The target is a calponin-homology (CH) domain-containing protein from Rotaria sordida.

Target sequence: MAQLGPSYGSLLANQRKIAAKRDPNLDREVQEWIEAIIGEKFPDIPYEDAIKDGVILCKLMNKLQPNAIPKYATSGGSFKLRENISLFQNAARDYGIAEAELFQSIDLFEKRNIPQVTRCLFAVAREARKHKFNGPLLASTMSQANTRESVGGK

Starting minibinder: QPSEDDLSDEEVERRNRAAYRMRERAYDRGEEEFFRRIPKGEQSDEALDEFMEEVMRRYDEEMAAQ

This is the structural model for those sequences.
């Protein structure tokens, strides 16, 4: 009985690979950008916990594109607030974020792929430049792109 | 029998994404069950959290068993 299903070991191995891609400097940069946009500081808890309920992310999208998320939960239990993450993803997709740069709700809600969450937020910042957002800009978007995207200039 | 060490990184990631989609569906089904089965007067945020925590605990046990 002790043997797990065929993909359980690979799930754990992949989780470790994902965790190893975590870069606190990138998380901090995007946090500071979001704080400047929404006019509020994150609560004094870890970055991933601060954004886990999706409230901050929904506020961000409404600043970038007014009324992008007309209604979202601002209080309640963890599972009630989980829907905010889906609302963010839909708004980000409508804003112009490619599917490859989006994250699944479980990536954030269960902290399974925080690096992907942060990459998505950098993509949102890049998209804000294309929308000529008249507010704070994230400087790392100019130096963060992988070498090919940066060089290709498309 | 082949170990998971024989799988390419791409195959591991594909299986992981598939497992994530299955888990997302389990969340959605559990929430639908809660609102269908629990009387409205008992549908508090705390009750939803407790219900979903049990649903996902059972899901994890089933996945680990197979």
């Amino acid at each position: 009985m002790a043997q797990l299903g065929p993909s359980y070991g690979s799930l754990l191995a992949n989780q470790r690979k994902i965790a190893a891609k975590r870069d606190p400097n990138l998380d901090r940069e995007v946090q500071e950008w979001i704080e400047a946009i929404i006019g509020e500081k994150f609560p004094d808890i870890p970055y991933e916990d601060a954004i886990k309920d999706g409230v901050i992310l929904c506020k961000l999208m409404n600043k970038l594109q007014p009324n992008a998320i007309p209604k979202y939960a601002t209080s309640g239990g963890s599972f009630k607030l989980r829907e905010n993450i889906s609302l963010f993803q839909n708004a980000a997709r409508d804003y112009g974020i490619a599917e490859a740069e989006l994250f699944q709700s479980i990536d954030l809600f269960e902290k399974r792929n925080i690096p992907q969450v942060t990459r998505c937020l950098f993509a949102v910042a890049r998209e804000a430049r294309k929308h000529k957002f008249n507010g704070p800009l994230l400087a790392s978007t100019m130096s963060q792109a992988n070498t090919r995207e940066s060089v290709g200039g498309k | 029998q082949p170990s998971e060490d024989d799988l390419s990184d791409e195959e591991v990631e594909r299986r992981n994404r598939a497992a994530y989609r299955m888990r997302e569906r389990a969340y959605d089904r559990g929430e639908e069950e809660f609102f269908r089965r629990i009387p409205k007067g008992e549908q508090s945020d705390e009750a939803l959290d407790e219900f979903m925590e049990e649903v996902m605990r059972r899901y994890d046990e089933e996945m680990a068993a197979q």

All structures and binding changes here come from computer predictions, not from lab measurements.

## Step 1: Asp9 and Ala65

Putting arginine in place of the binder's Asp9 and aspartate in place of Ala65 is expected to reduce affinity sharply. The variant has no reliable docked structure. In the parent, here the starting design, Asp9 on the first helix only grazes target Lys17, and Ala65 on the second has no lasting contact. Arginine could repel that lysine, but the swaps cannot be judged separately.

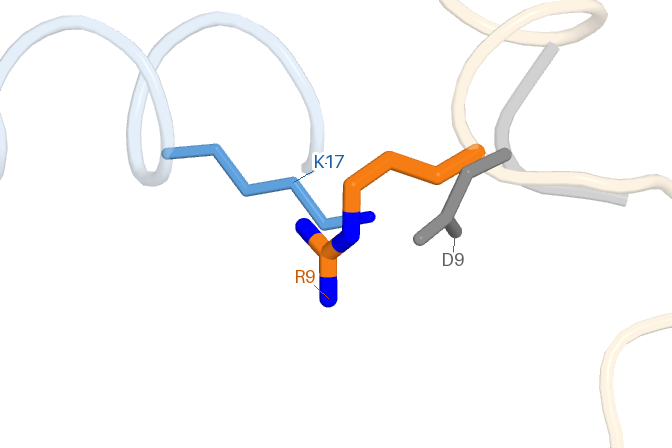
Arginine (new, orange) in place of Asp9 (old, gray), overlaid on the parent's pose near target Lys17 (blue). Each close-up shows one of several predicted models, with close polar atoms joined by dashes; the text follows the consensus of the predictions, so the two can differ.

## Step 2: Asp9 and Asp45

With valine in place of Asp9 and asparagine in place of Asp45, predicted affinity decreases steeply, and the binder's placement becomes uncertain. Asp45, on the second helix, rests against target Gly76 and forms a salt bridge with target Lys80. Both swaps remove a negative charge near a target lysine, so either could be responsible.

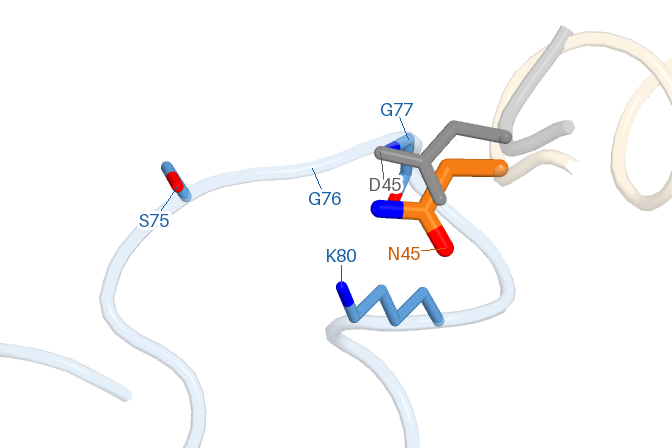
Asparagine in place of Asp45, overlaid on the parent's pose by target Gly76, Gly77 and Lys80.

## Step 3: Ala65 and Gln66

Methionines in place of Ala65 and Gln66 leave predicted affinity about the same. Gln66 only brushes target Leu4, and neither methionine finds a steady partner. The added hydrophobic surface at the binder's C-terminus seems to go unused.

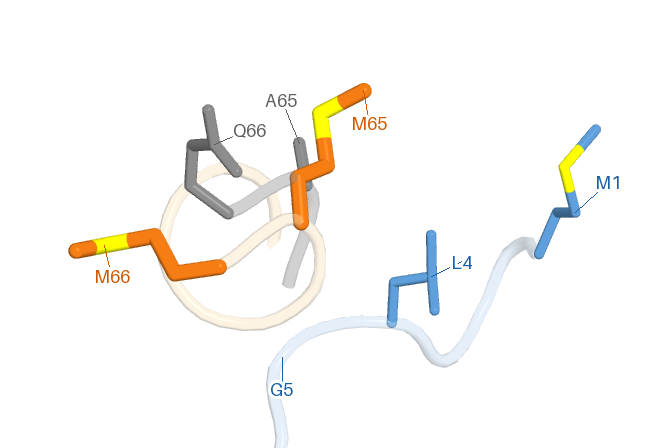
Methionines in place of Ala65 and Gln66, near target Met1, Leu4 and Gly5.

## Step 4: Glu4 and Glu13

Alanine in place of Glu4, together with isoleucine in place of Glu13, is predicted to destabilize the complex severely. No dependable binding mode emerges. Glu4, in the binder's opening loop, lies against target Ser10, while Glu13 on the first helix has no consistent partner. These sparse contacts do not explain so large a loss.

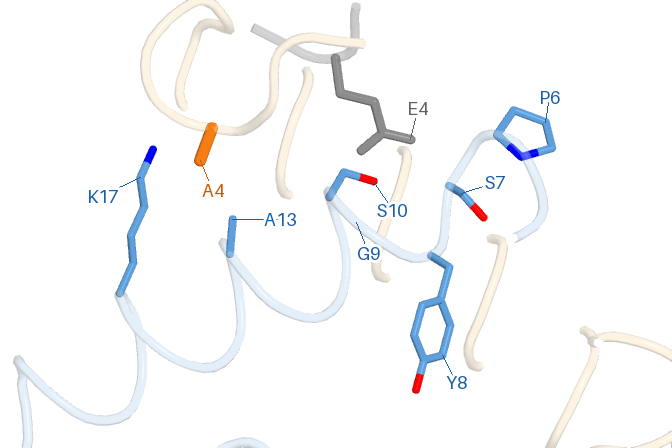
Alanine in place of Glu4, overlaid on the parent's pose near target Ser10 and Lys17.

## Step 5: Glu4

Methionine in place of Glu4 is predicted to bind about as well as the parent. The contact with target Ser10 goes, and binder Arg15 now meets target Pro6. Glutamate is apparently dispensable here, which hints that the Glu13 swap mattered in step 4. The parent is kept.

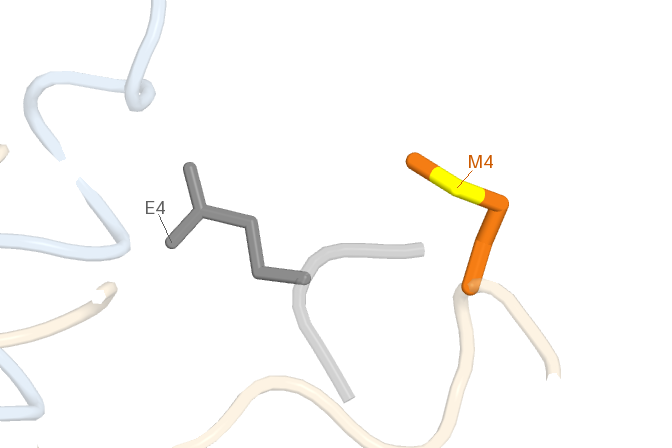
Methionine in place of Glu4, with the old binder overlaid on the new pose and no target residue close by.

## Step 6: Asn16

Aspartate in place of Asn16 is expected to hurt badly. The parent's asparagine, on the first helix, sits against target Asn14, whereas the variant cannot be placed with confidence. Aspartate has nearly the same shape but is charged and cannot donate a side-chain hydrogen bond, so this spot probably suits a neutral amide better.

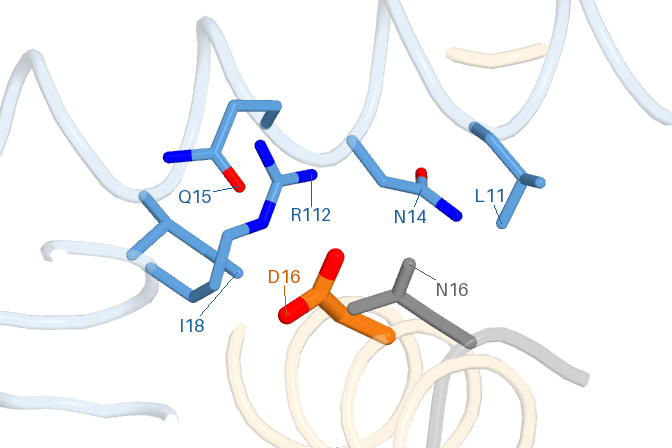
Aspartate in place of Asn16, among target Asn14, Gln15, Ile18 and Arg112.

## Step 7: Asp9

Serine in place of Asp9 is predicted to bind far worse, with no trustworthy pose. This lone swap shows that losing Asp9 could be enough to account for steps 1 and 2. All three replacements remove the negative charge, suggesting that it matters, although the faint contact with target Lys17 hardly explains the size of the effect.

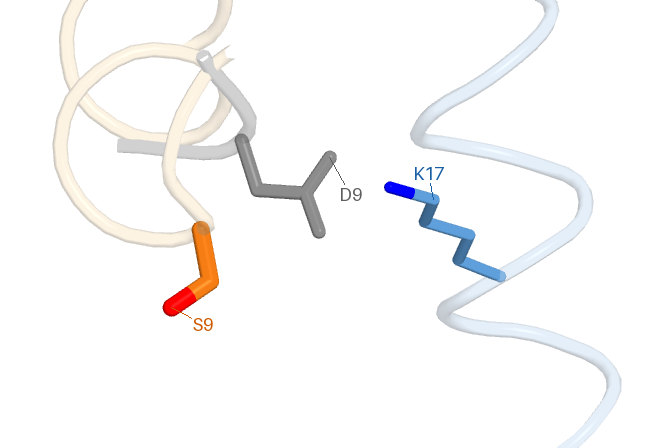
Serine in place of Asp9, overlaid on the parent's pose beside target Lys17.

## Step 8: Asp45 and Ala64

Predicted affinity decreases greatly with tryptophans in place of Asp45 and Ala64. The docking is again unreliable. The first swap gives up the salt bridge to target Lys80 and brings a bulky ring to the target loop at Gly76. Ala64 has no steady contact to lose, but its replacement may also contribute.

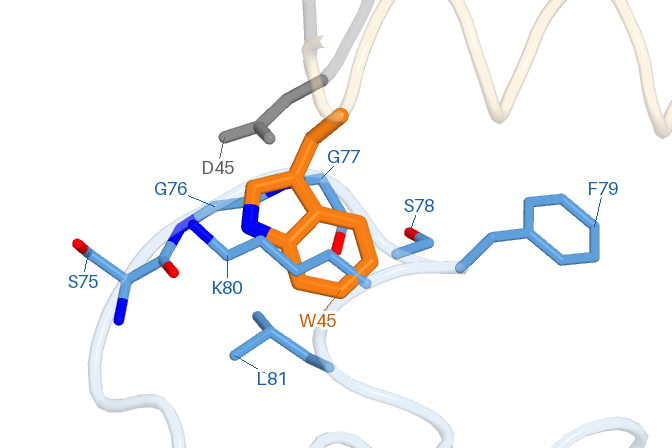
Tryptophan in place of Asp45, overlaid on the parent's pose by target Gly76, Phe79 and Lys80.

## Step 9: Arg17 and Tyr27

Lysine in place of Arg17 and arginine in place of Tyr27 are expected to reduce affinity drastically. No convincing complex is predicted. Binder Arg17 only skims target Gln104, but Tyr27, further along the first helix, nestles among target Phe79, Arg82, Phe109 and Glu110 and hydrogen-bonds to the last. Trading that ring for a positive charge beside target Arg82 is the likelier cause, though it is not tested alone.

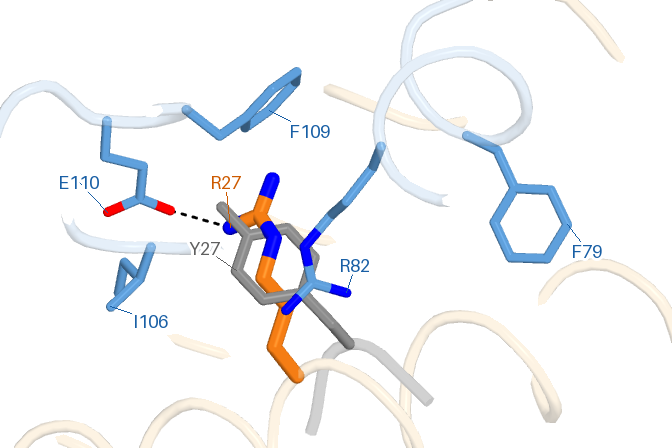
Arginine in place of Tyr27, among target Phe79, Arg82, Ile106, Phe109 and Glu110.

## Step 10: Asp6

Asparagine in place of Asp6 makes no appreciable difference to predicted affinity. Neither side chain engages the target steadily from this loop, so not every negative charge near the binder's N-terminus seems necessary.

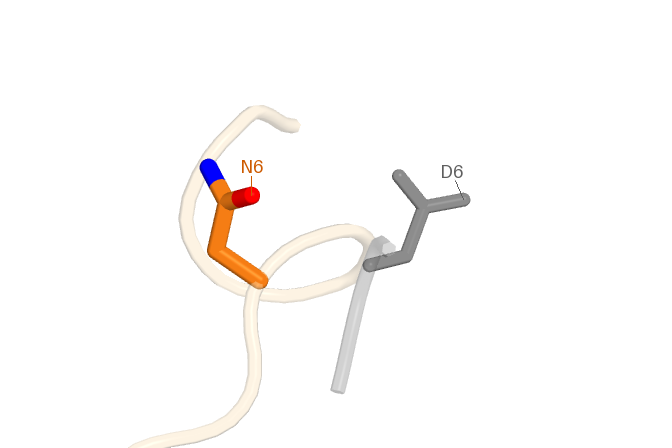
Asparagine in place of Asp6, with the old binder overlaid on the new pose and no target residue nearby.

## Step 11: Tyr20 and Met63

Serine in place of Tyr20 and glutamine in place of Met63 are expected to enhance affinity. Tyr20, on the first helix, hydrogen-bonds to target Gln15 and leans on target Ile106 and Arg112; serine keeps only the Ile106 contact. Gln63, on the second helix, reaches target Tyr8, where methionine had no regular partner.

Elsewhere, binder Glu13 meets target Ile18, binder Asn16 hydrogen-bonds to target Gln15, and binder Arg23 touches target Arg112. Binder Tyr27 and Asp49 lose contacts with target Phe79. The smaller serine may let the first helix settle differently, but the gain belongs to the pair. This variant becomes the parent.

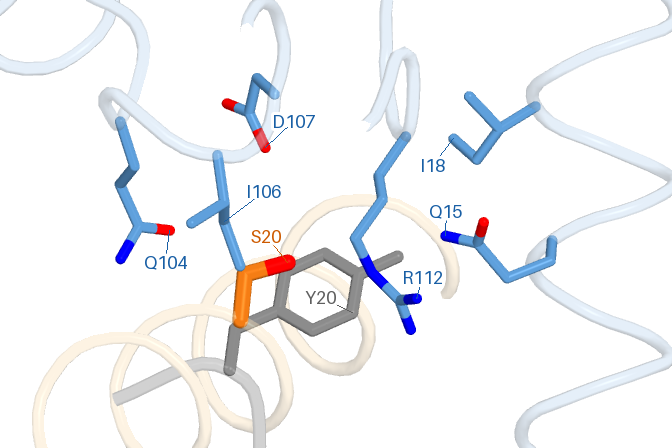
Serine in place of Tyr20, near target Gln15, Ile106 and Arg112.

## Step 12: Glu4

With phenylalanine in place of Glu4, predicted affinity is essentially unchanged. The ring rests on target Ser10, to which glutamate hydrogen-bonds in the parent, and binder Asn16 loses its bond to target Gln15. As with methionine, a large hydrophobic side chain is tolerated without benefit, and Glu4 stays.

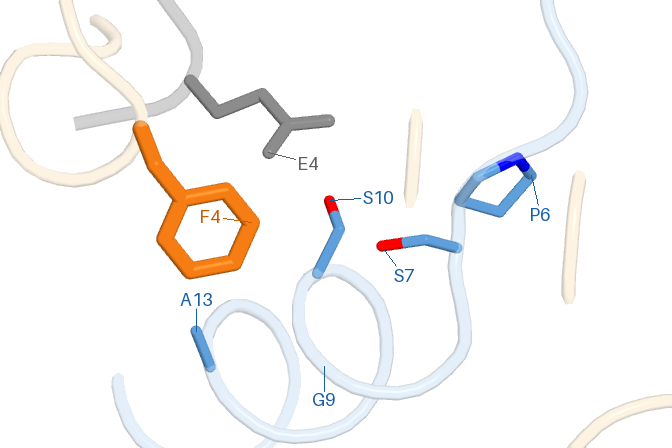
Phenylalanine in place of Glu4, near target Pro6, Ser7 and Ser10.

## Step 13: Arg17 and Arg23

Methionine in place of Arg17 and leucine in place of Arg23 are predicted to destabilize the complex substantially. Met17 gains a backbone-mediated hydrogen bond to target Gln104. Leu23, midway along the first helix, still touches target Ile106 and Arg112 but cannot keep arginine's salt bridge to target Glu110.

Binder Ser20 trades target Ile106 for a hydrogen bond to target Asp107, and binder Asp45 loses its salt bridge to target Lys80. The missing charge pairs plausibly outweigh any relief of repulsion from target Arg112, although Met17 could share the blame.

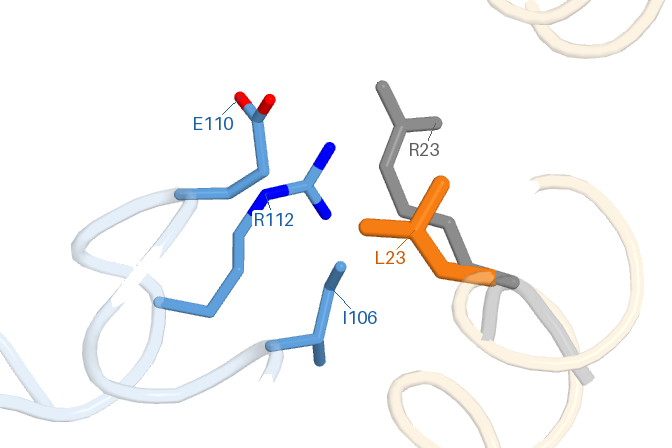
Leucine in place of Arg23, facing target Ile106, Glu110 and Arg112.

## Step 14: Arg23

Predicted affinity increases with lysine in place of Arg23. Lysine keeps the salt bridge to target Glu110 and the contact with target Ile106. It remains near the positive target Arg112 but no longer presses against it, so a slimmer cation may fit better here.

Binder Tyr27 regains target Phe79, binder Asp49 meets target Ser78, and binder Arg17 makes a backbone-mediated bond to target Gln104. Binder Asn16, Ser20 and Glu31 lose contacts with target Gln15, Ile106 and Phe79, respectively. Lys23 is carried into the new parent.

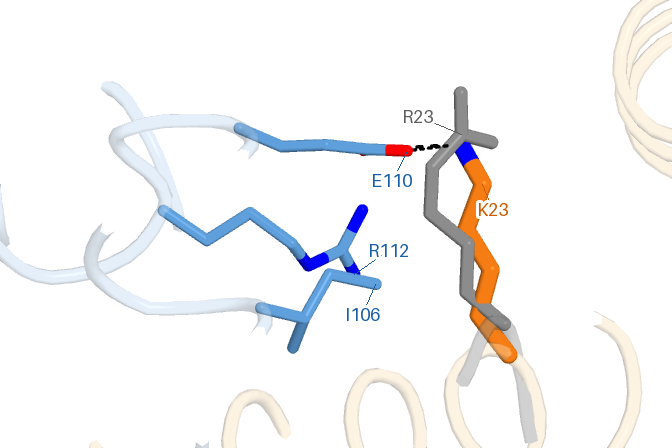
Lysine in place of Arg23, facing target Ile106, Glu110 and Arg112.

## Step 15: Tyr27 and Glu53

Phenylalanine in place of Tyr27, with arginine in place of Glu53, is expected neither to help nor to hurt. The ring keeps all its target neighbors while losing the hydrogen bond to target Glu110, suggesting that it matters more than the hydroxyl. On the second helix, Arg53 gives up a marginal contact with target Phe79. Neither swap is kept.

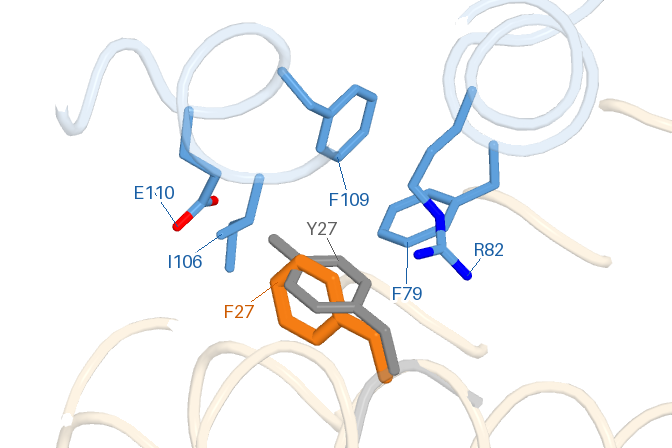
Phenylalanine in place of Tyr27, among target Phe79, Arg82, Ile106, Phe109 and Glu110.

## Step 16: Glu13 and Leu48

The variant with arginine in place of Glu13 and glutamine in place of Leu48 is predicted to bind much worse. Its pose is unresolved. In this parent, Glu13 touches target Ile18, hydrogen-bonds to target Asn113 and forms a salt bridge with target Arg119, which arginine would likely repel. Glutamine also puts a polar group where Leu48, on the second helix, covers target Phe79. Either change could be costly.

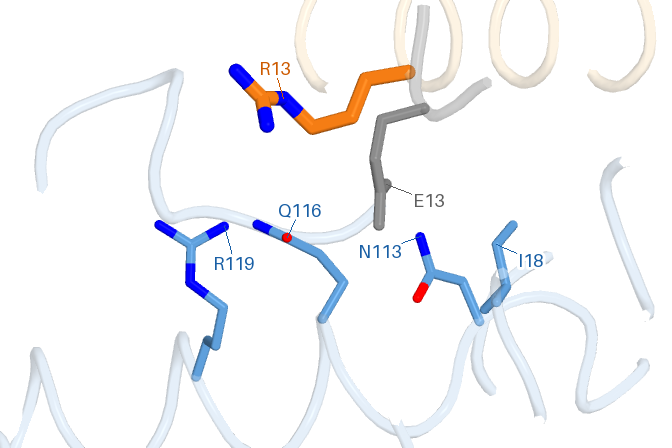
Arginine in place of Glu13, near target Ile18, Asn113 and Arg119.

## The resulting design

The best design comes from step 14 and carries Ser20, Lys23 and Gln63. It is predicted to bind far better than the starting design, with a confidently modelled interface.

Final sequence: QPSEDDLSDEEVERRNRAASRMKERAYDRGEEEFFRRIPKGEQSDEALDEFMEEVMRRYDEEQAAQ

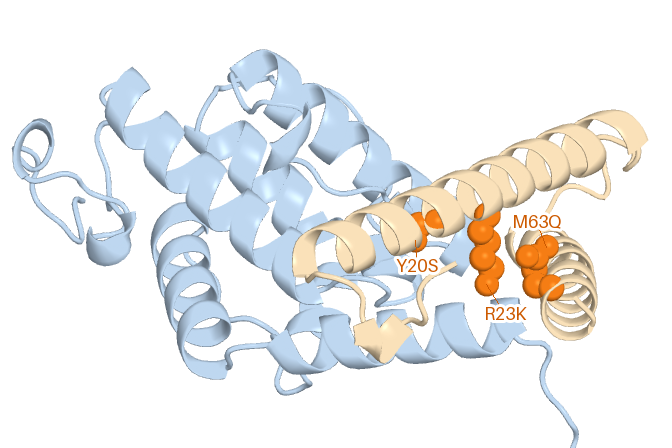
The final complex, with the target pale blue, the binder pale orange and the changed side chains as orange spheres.

## What this target wants

The predictions favor an aromatic ring at binder position 27, against target Phe79, Ile106 and Phe109, with hydrophobic Leu48 and Met52 also covering Phe79. At position 23 they favor lysine over arginine for pairing with target Glu110. Neutral Asn16 is preferred to aspartate, and small Ser20 is favored in combination with Gln63.

Acidic side chains carry much of the remaining modelled interface. Binder Asp9 pairs with target Lys21, and binder Glu13 with target Arg119. Binder Glu24, Asp28 and Glu31, never swapped, pair with target Arg82, while binder Asp45 and Asp49 hydrogen-bond to the target backbone from Gly77 to Phe79.

The clearest things to avoid, by these predictions, are removing the charge at binder position 9 and adding a negative one at 16. Replacing Glu13, Arg17, Asp45 or Leu48, or using leucine at 23 or arginine at 27, also looks risky, though each is tested only alongside another swap. Extra hydrophobic bulk at positions 4, 65 and 66 brings no predicted gain.